# Designing a nanobody against a bacterial DUF1016 N-terminal domain-containing protein

Target sequence: MKKDDITALYTPDFIQEIKRIVTNARQKAYAAINSAMVEAYWQMGKRIVEQEQQGKDRADYGSQLLKSLSKELTAEFGKGFPVNSLYYFRQFYLAFPEKLPTAWGILTCHITSVC

Starting nanobody, numbered sequentially: QVQLVETGGGLVQAGGSLRLSCVASGGTDRIFITGWFRQAPGKERDFVAGIFSGMPMIYYQDSVKGRFTISRDNAKNTVYLQMNSLKPEDTAVYYCKAGSDPEDDPFRVYTVWGRGTLVTVSS

The two are predicted to dock like this:
Amino acid sequence: MKKDDITALYTPDFIQEIKRIVTNARQKAYAAINSAMVEAYWQMGKRIVEQEQQGKDRADYGSQLLKSLSKELTAEFGKGFPVNSLYYFRQFYLAFPEKLPTAWGILTCHITSVC
Amino acid sequence: QVQLVETGGGLVQAGGSLRLSCVASGGTDRIFITGWFRQAPGKERDFVAGIFSGMPMIYYQDSVKGRFTISRDNAKNTVYLQMNSLKPEDTAVYYCKAGSDPEDDPFRVYTVWGRGTLVTVSS
């Protein structure tokens, strides 16, 4: 009768330590993905606002822009870019333009004299 | 109209902790984002952390990741900044900022700043 051989191989502390290592790695990965997506949403919002300024003389340009962009992104990447999400990214940038995740872009332009 | 009041600033030794509060009043149901900023003497106002109302999304400046935690209590209309492992370079006036969308023009964004709360970290 050998059903206890596996339980004699290690203590519960060993299993808890292994579980802790896995849990910590997963939490770090989730945090990194979330941070990258927030930065992307801000950059998308910035670019949407810049594009709207190019077409601001046209009636309904902003609404038409978001509808067309949603169709293009959905075709490429699947669901996850409904018009309401793109609107939210736009609003995010407008509320917090001081969040400059890439201040180096401005500094690089001044340093290299290339814009 | 939204109004913000920061509290919880003070003097603390390096390695210590403080919790800041940003209490919102007025049209708080229209707030979609709240953030913390800080301004050290002679410096520009820097972004610290932000939290969204409609999404479980949080963002931190790299220099505070792992030390600072932003959170929200909707029942109290309050956003918190828990600051741990404080360093002298964290010394600044801390401001909260809220973004809201007016009900009559959903393509506009209204923003408001709090008055600020001083945090001093001694070496």

All structures and binding outcomes here are predictions, with no experimental measurements behind them.

## G35M and F52W

Is the G35M/F52W mutant likely to gain or lose affinity?

It is likely to lose a great deal. In the parent sequence, CDR1's Gly35 grazes target Phe96, while CDR2's Phe52 rests against target Tyr88 and Phe92. Both replacements add bulk, possibly too much, and the mutant cannot be placed reliably.

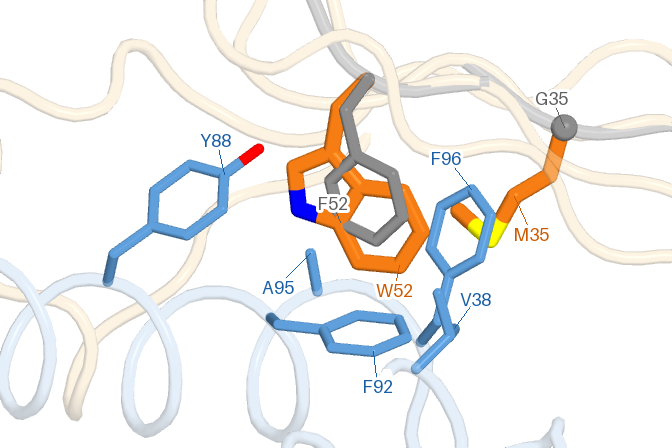
G35M and F52W overlaid on the parent's pose near target Tyr88, Phe92 and Phe96, with old side chains gray, new ones orange and target residues blue. Throughout, dashed lines are the polar contacts of just the one model drawn; a bond that most other predictions lack is treated as absent in the text.

## F32L and F107S

Is binding lost with F32L and F107S?

No, predicted binding is roughly preserved, and the parent sequence stays. CDR1's Leu32 still meets target Tyr88 and Gln91 but loses Ala95. CDR3's Ser107 gives up packing against target Arg90 yet keeps the backbone hydrogen bond to it, which needs no aromatic ring.

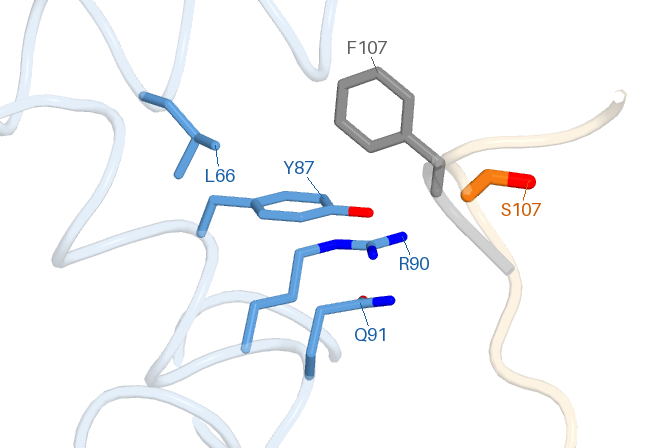
F107S beside target Leu66, Tyr87 and Arg90.

## D101P and R108Y

Which direction does binding move with D101P and R108Y?

Predicted binding stays about flat, so neither is kept. In CDR3, Asp101 only brushes target Tyr87 and Gln91, and Pro101 makes no lasting contact. Tyr108 loses Arg108's backbone hydrogen bond to target Gln91. Neither original side chain seems essential here.

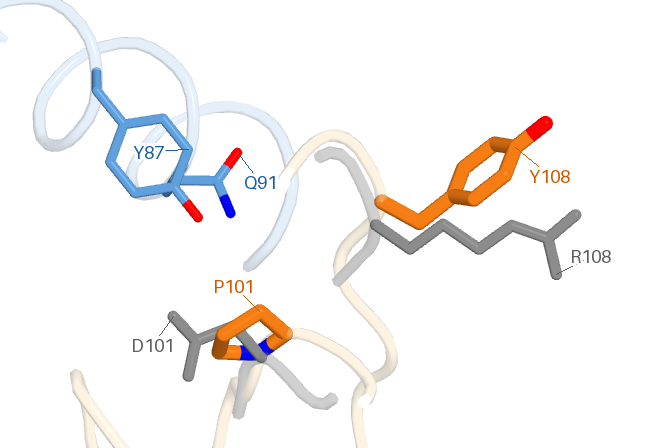
R108Y and D101P near target Tyr87 and Gln91.

## M55I, V109G and T111S

Do M55I, V109G and T111S strengthen, weaken or preserve binding?

They weaken it sharply, by this estimate, leaving no dependable pose. CDR2's Met55 normally touches target Tyr88. In CDR3, Val109 covers target Gln91, Leu94 and Ala95, and Thr111 also meets Ala95. Trimming both may expose that patch, although Ile55 could share the blame.

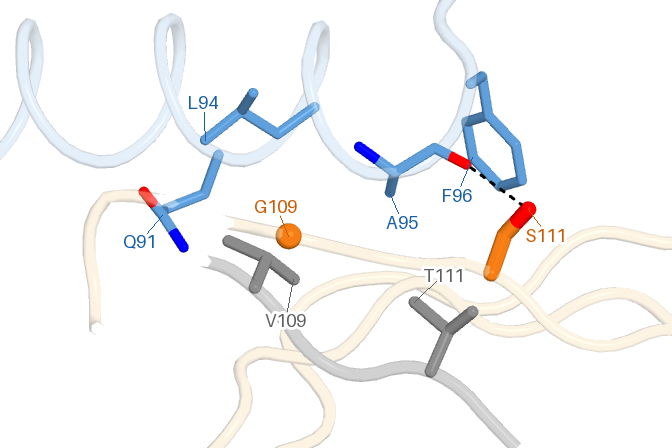
V109G and T111S by target Gln91, Leu94 and Ala95.

## Y59R and P106N

Should the Y59R/P106N mutant gain or lose affinity?

A large loss is predicted, with no convincing complex. CDR2's Tyr59 lies against target Val38 and hydrogen-bonds to Glu39, while CDR3's Pro106 contacts target Tyr87. Arginine could pair with the glutamate, but losing aromatic surface and proline's rigidity may cost more.

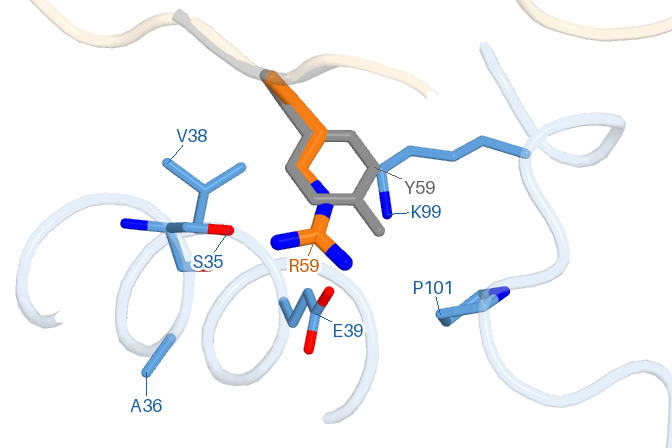
Y59R overlaid on the parent's pose near target Val38 and Glu39.

## F32H, T34M and K97F

Does binding suffer with F32H, T34M and K97F?

Yes, predicted binding falls steeply, and placement becomes uncertain. CDR3's Lys97 touches target Phe96, hydrogen-bonds to the Ala95 backbone and forms a salt bridge with Glu98. Phenylalanine can supply neither polar interaction. CDR1 also changes, gaining polarity at 32 and bulk at 34, beside target Phe96, so the cause is unresolved.

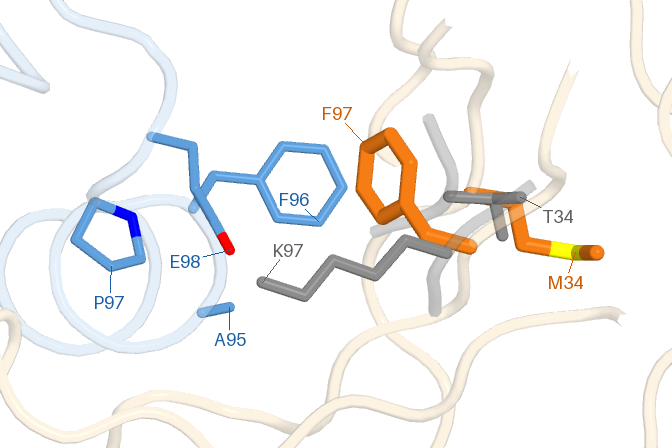
K97F and T34M overlaid on the parent's pose near target Ala95, Phe96 and Glu98.

## Y59F and Y110V

Which way does binding go with Y59F and Y110V?

Upward in the prediction, and this mutant becomes the parent sequence. Phe59 loses the hydrogen bond to target Glu39, keeps Val38 and now reaches Phe92 and Phe96. Removing the hydroxyl plausibly lets the ring settle among these hydrophobic residues. CDR3 position 110 has no stable target contact before or after, though an indirect contribution is possible.

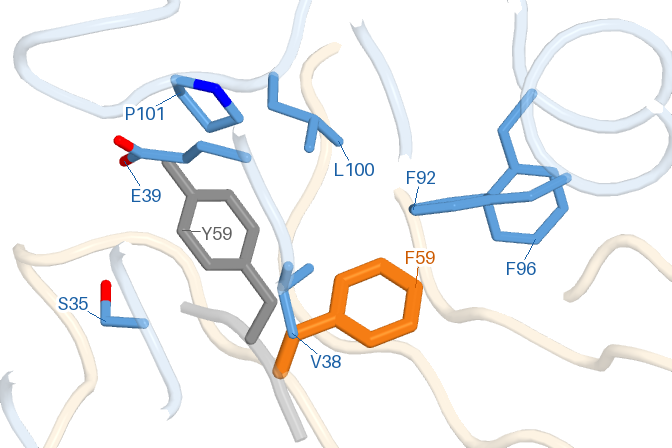
Y59F among target Val38, Glu39, Phe92 and Phe96.

## P106Y, F107W and T111V

What is the best estimate for P106Y, F107W and T111V?

Binding is predicted to strengthen, and all three join the parent sequence. Trp107 retains Phe107's contacts with target Gly62, Leu66 and Arg90 and adds Ser63 and Tyr87. Tyr106 keeps backbone hydrogen bonds to target Tyr87 and Gln91 while leaning against Tyr87, and Val111 still meets Ala95. Broader aromatic coverage may explain the shared gain.

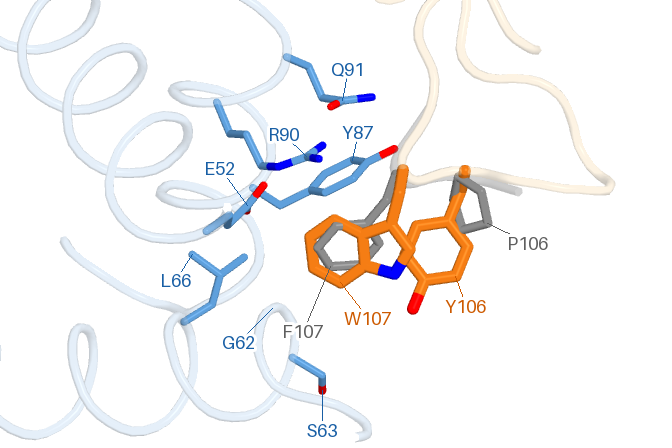
F107W and P106Y near target Ser63, Leu66, Tyr87 and Arg90.

## T34L, I58F and K97D

Is affinity likely to rise or fall with T34L, I58F and K97D?

It is likely to fall heavily, and no trustworthy pose emerges. Asp97 replaces the salt-bridging lysine with a negative charge that should repel target Glu98. The other replacements enlarge Thr34, near target Phe96, and CDR2's Ile58, whose backbone bonds to target Asn34. Either could contribute.

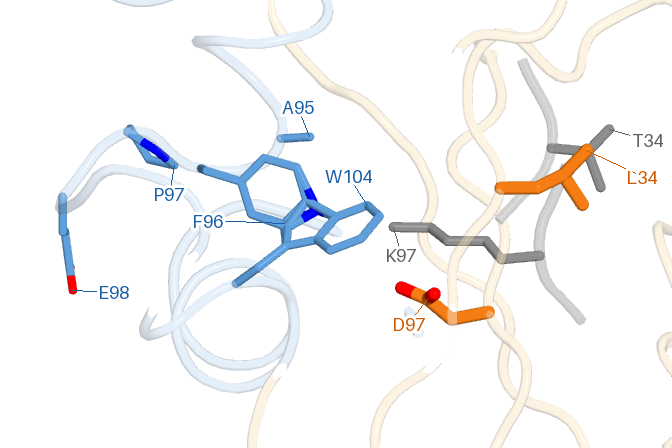
K97D and T34L near target Ala95, Phe96 and Glu98.

## F32Y, I33Y and V109F

Is binding lost with F32Y, I33Y and V109F?

Yes, the predicted decline is severe, and the binder's position is unresolved. In the parent sequence, CDR1's Ile33 nestles against target Phe92 and Phe96, while Phe32 and Val109 both meet Gln91 and Ala95. Three larger side chains may overcrowd this already occupied surface.

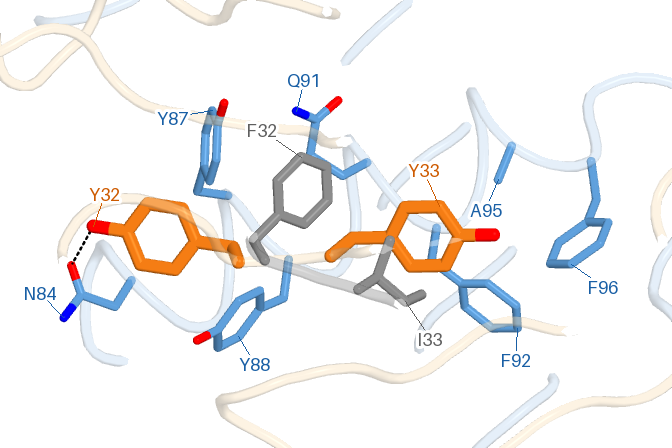
F32Y and I33Y by target Tyr88, Phe92, Ala95 and Phe96.

## I58T and R108S

Where does binding move with I58T and R108S?

Predicted binding moves up, making this mutant the parent sequence. Thr58 keeps the backbone hydrogen bond to target Asn34. Ser108 forms one to target Gln91, which Arg108 only skims in the preceding design. Binder Asp101 switches its hydrogen bond from target Tyr87 to Tyr88, while Met55 leaves Tyr88. The smaller side chains may let the loops reseat, but their effects are not separated.

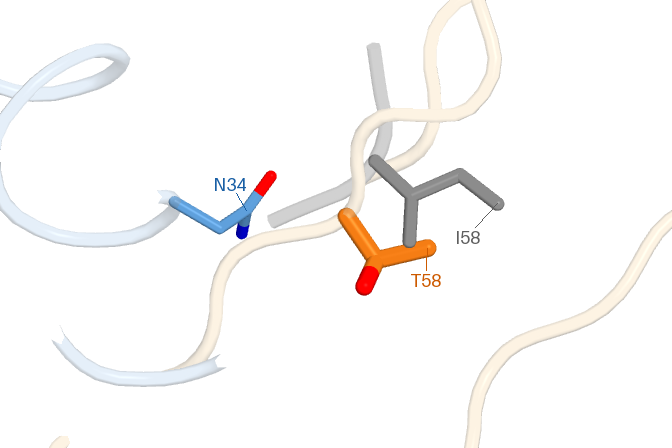
I58T beside target Asn34.

## G35W, F52L and D101E

Do G35W, F52L and D101E strengthen, weaken or preserve binding?

By this estimate they weaken it greatly, with no credible pose. Trp35 adds bulk near target Phe96, Leu52 removes a ring that touches Phe92, and Glu101 lengthens the side chain bonded to Tyr88. Both mutants that enlarge Gly35 fare poorly, suggesting limited room, but both also replace Phe52.

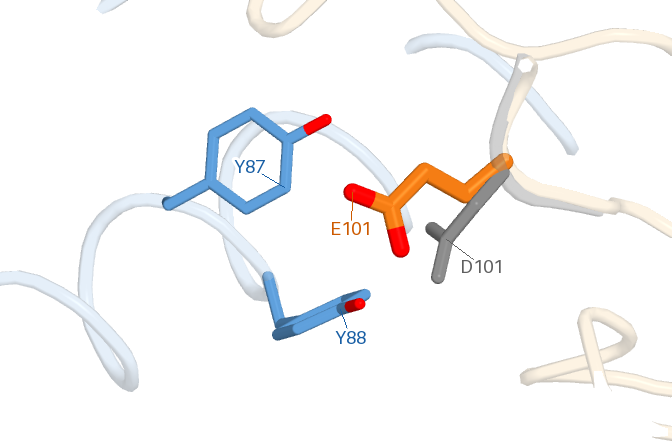
D101E overlaid on the parent's pose near target Tyr87 and Tyr88.

## I33M, F59I and S108A

Is the I33M/F59I/S108A mutant likely to gain or lose affinity?

It is likely to lose substantially. Met33 and Ala108 preserve their predecessors' contacts. Ile59 keeps target Val38 and Phe92 but misses Phe96 and Leu100, both within Phe59's reach. Framework Phe47 also loses target Phe96, and binder Asp101 leaves Tyr88. Thinner hydrophobic coverage is a plausible cause.

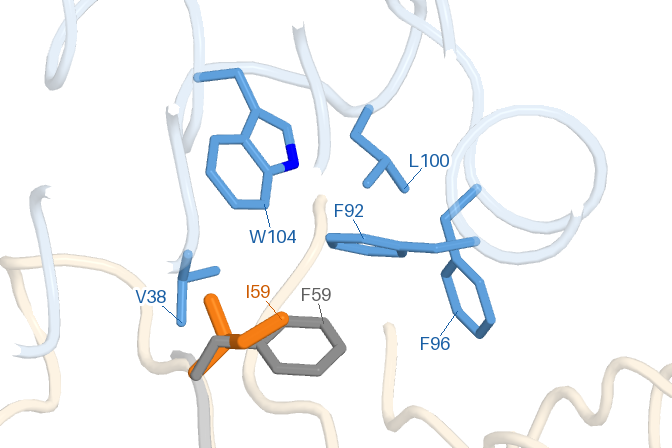
F59I among target Val38, Phe92, Phe96 and Leu100.

## M57L and K97L

Does binding decline with M57L and K97L?

Yes, steeply in the prediction, and the pose shifts. CDR2's Leu57 retains Met57's contacts with target Val38 and Tyr41. Leu97 still touches target Phe96 but loses the Ala95 hydrogen bond and Glu98 salt bridge. Every mutant lacking Lys97 does badly, suggesting a polar anchor, though none changes it alone.

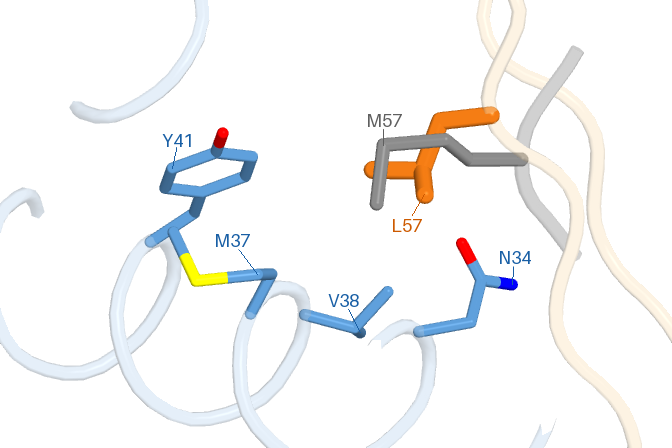
M57L beside target Val38 and Tyr41.

## F32M and T58I

Which direction does binding take with F32M and T58I?

Far downward, as modelled. Met32 gains a backbone hydrogen bond to target Tyr88 but loses Ala95. Ile58 still bonds to target Asn34, while binder Asp101 returns from target Tyr88 to Tyr87. These contacts do not readily explain so large a drop, since Leu32 also loses Ala95 in a mutant that holds steady.

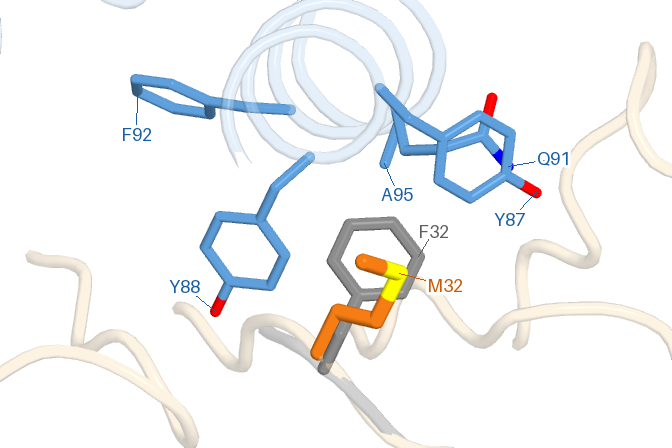
F32M near target Tyr88, Gln91 and Ala95.

## T58S, D101N and Y106E

What is the estimated effect of T58S, D101N and Y106E?

Predicted binding weakens, so the parent sequence stands. Ser58 keeps the bond to target Asn34. Asn101 bonds to target Tyr87 instead of Tyr88, and Glu106 makes backbone hydrogen bonds but loses Tyr106's packing against Tyr87. Binder Phe32 also leaves Tyr88. Reduced contact with these two target tyrosines may account for the decline.

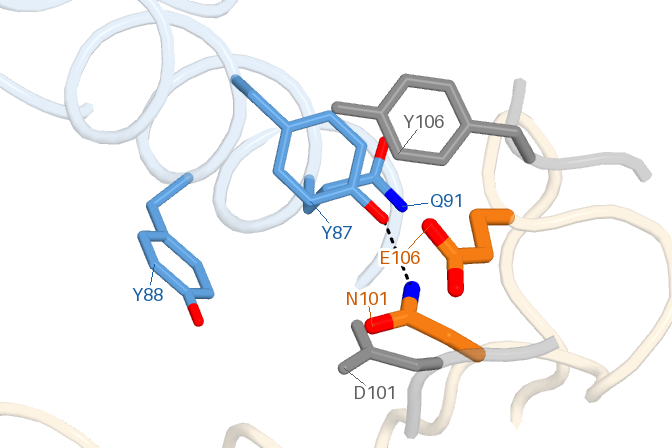
Y106E and D101N near target Tyr87, Tyr88 and Gln91.

## The resulting design and its interface

The best design carries I58T, Y59F, P106Y, F107W, R108S, Y110V and T111V. Its predicted binding is far better than the starting nanobody's, with moderate confidence in the modelled interface.

Final sequence: QVQLVETGGGLVQAGGSLRLSCVASGGTDRIFITGWFRQAPGKERDFVAGIFSGMPMTFYQDSVKGRFTISRDNAKNTVYLQMNSLKPEDTAVYYCKAGSDPEDDYWSVVVVWGRGTLVTVSS

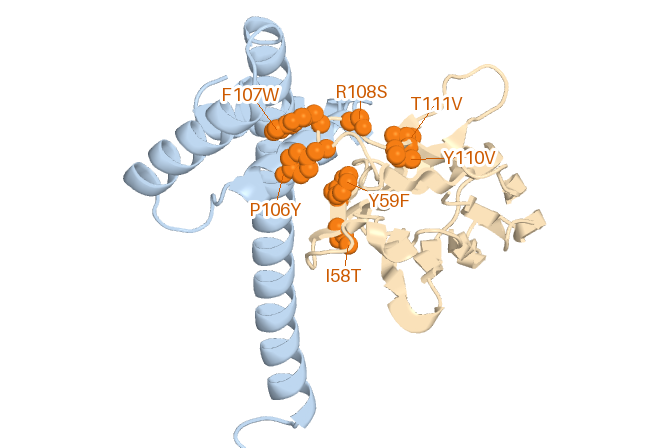
The final complex, with the target pale blue, the binder pale orange and side chains that differ from the start as orange spheres.

What does this target want from a binder?

The predictions favor close hydrophobic coverage of target Val38, Phe92, Phe96 and Leu100, supplied by binder Ile33, Phe37, Phe47, Phe52, Met57 and Phe59. Binder Phe32, Val109 and Val111 surround target Ala95, while the large aromatics Tyr106 and Trp107 cover target Tyr87 and the surface from Gly62 to Arg90's neighborhood.

For polar contacts, they favor binder Lys97 opposite target Glu98, Asp101 beside target Tyr88, and small polar residues at 58 and 108, whose backbones bond to target Asn34 and Gln91.

They disfavor removing the positive charge at binder position 97, losing the ring at 59, enlarging 34 or 35, and either stripping or overfilling 109. Because every mutant combines replacements, these preferences for individual positions remain inferences.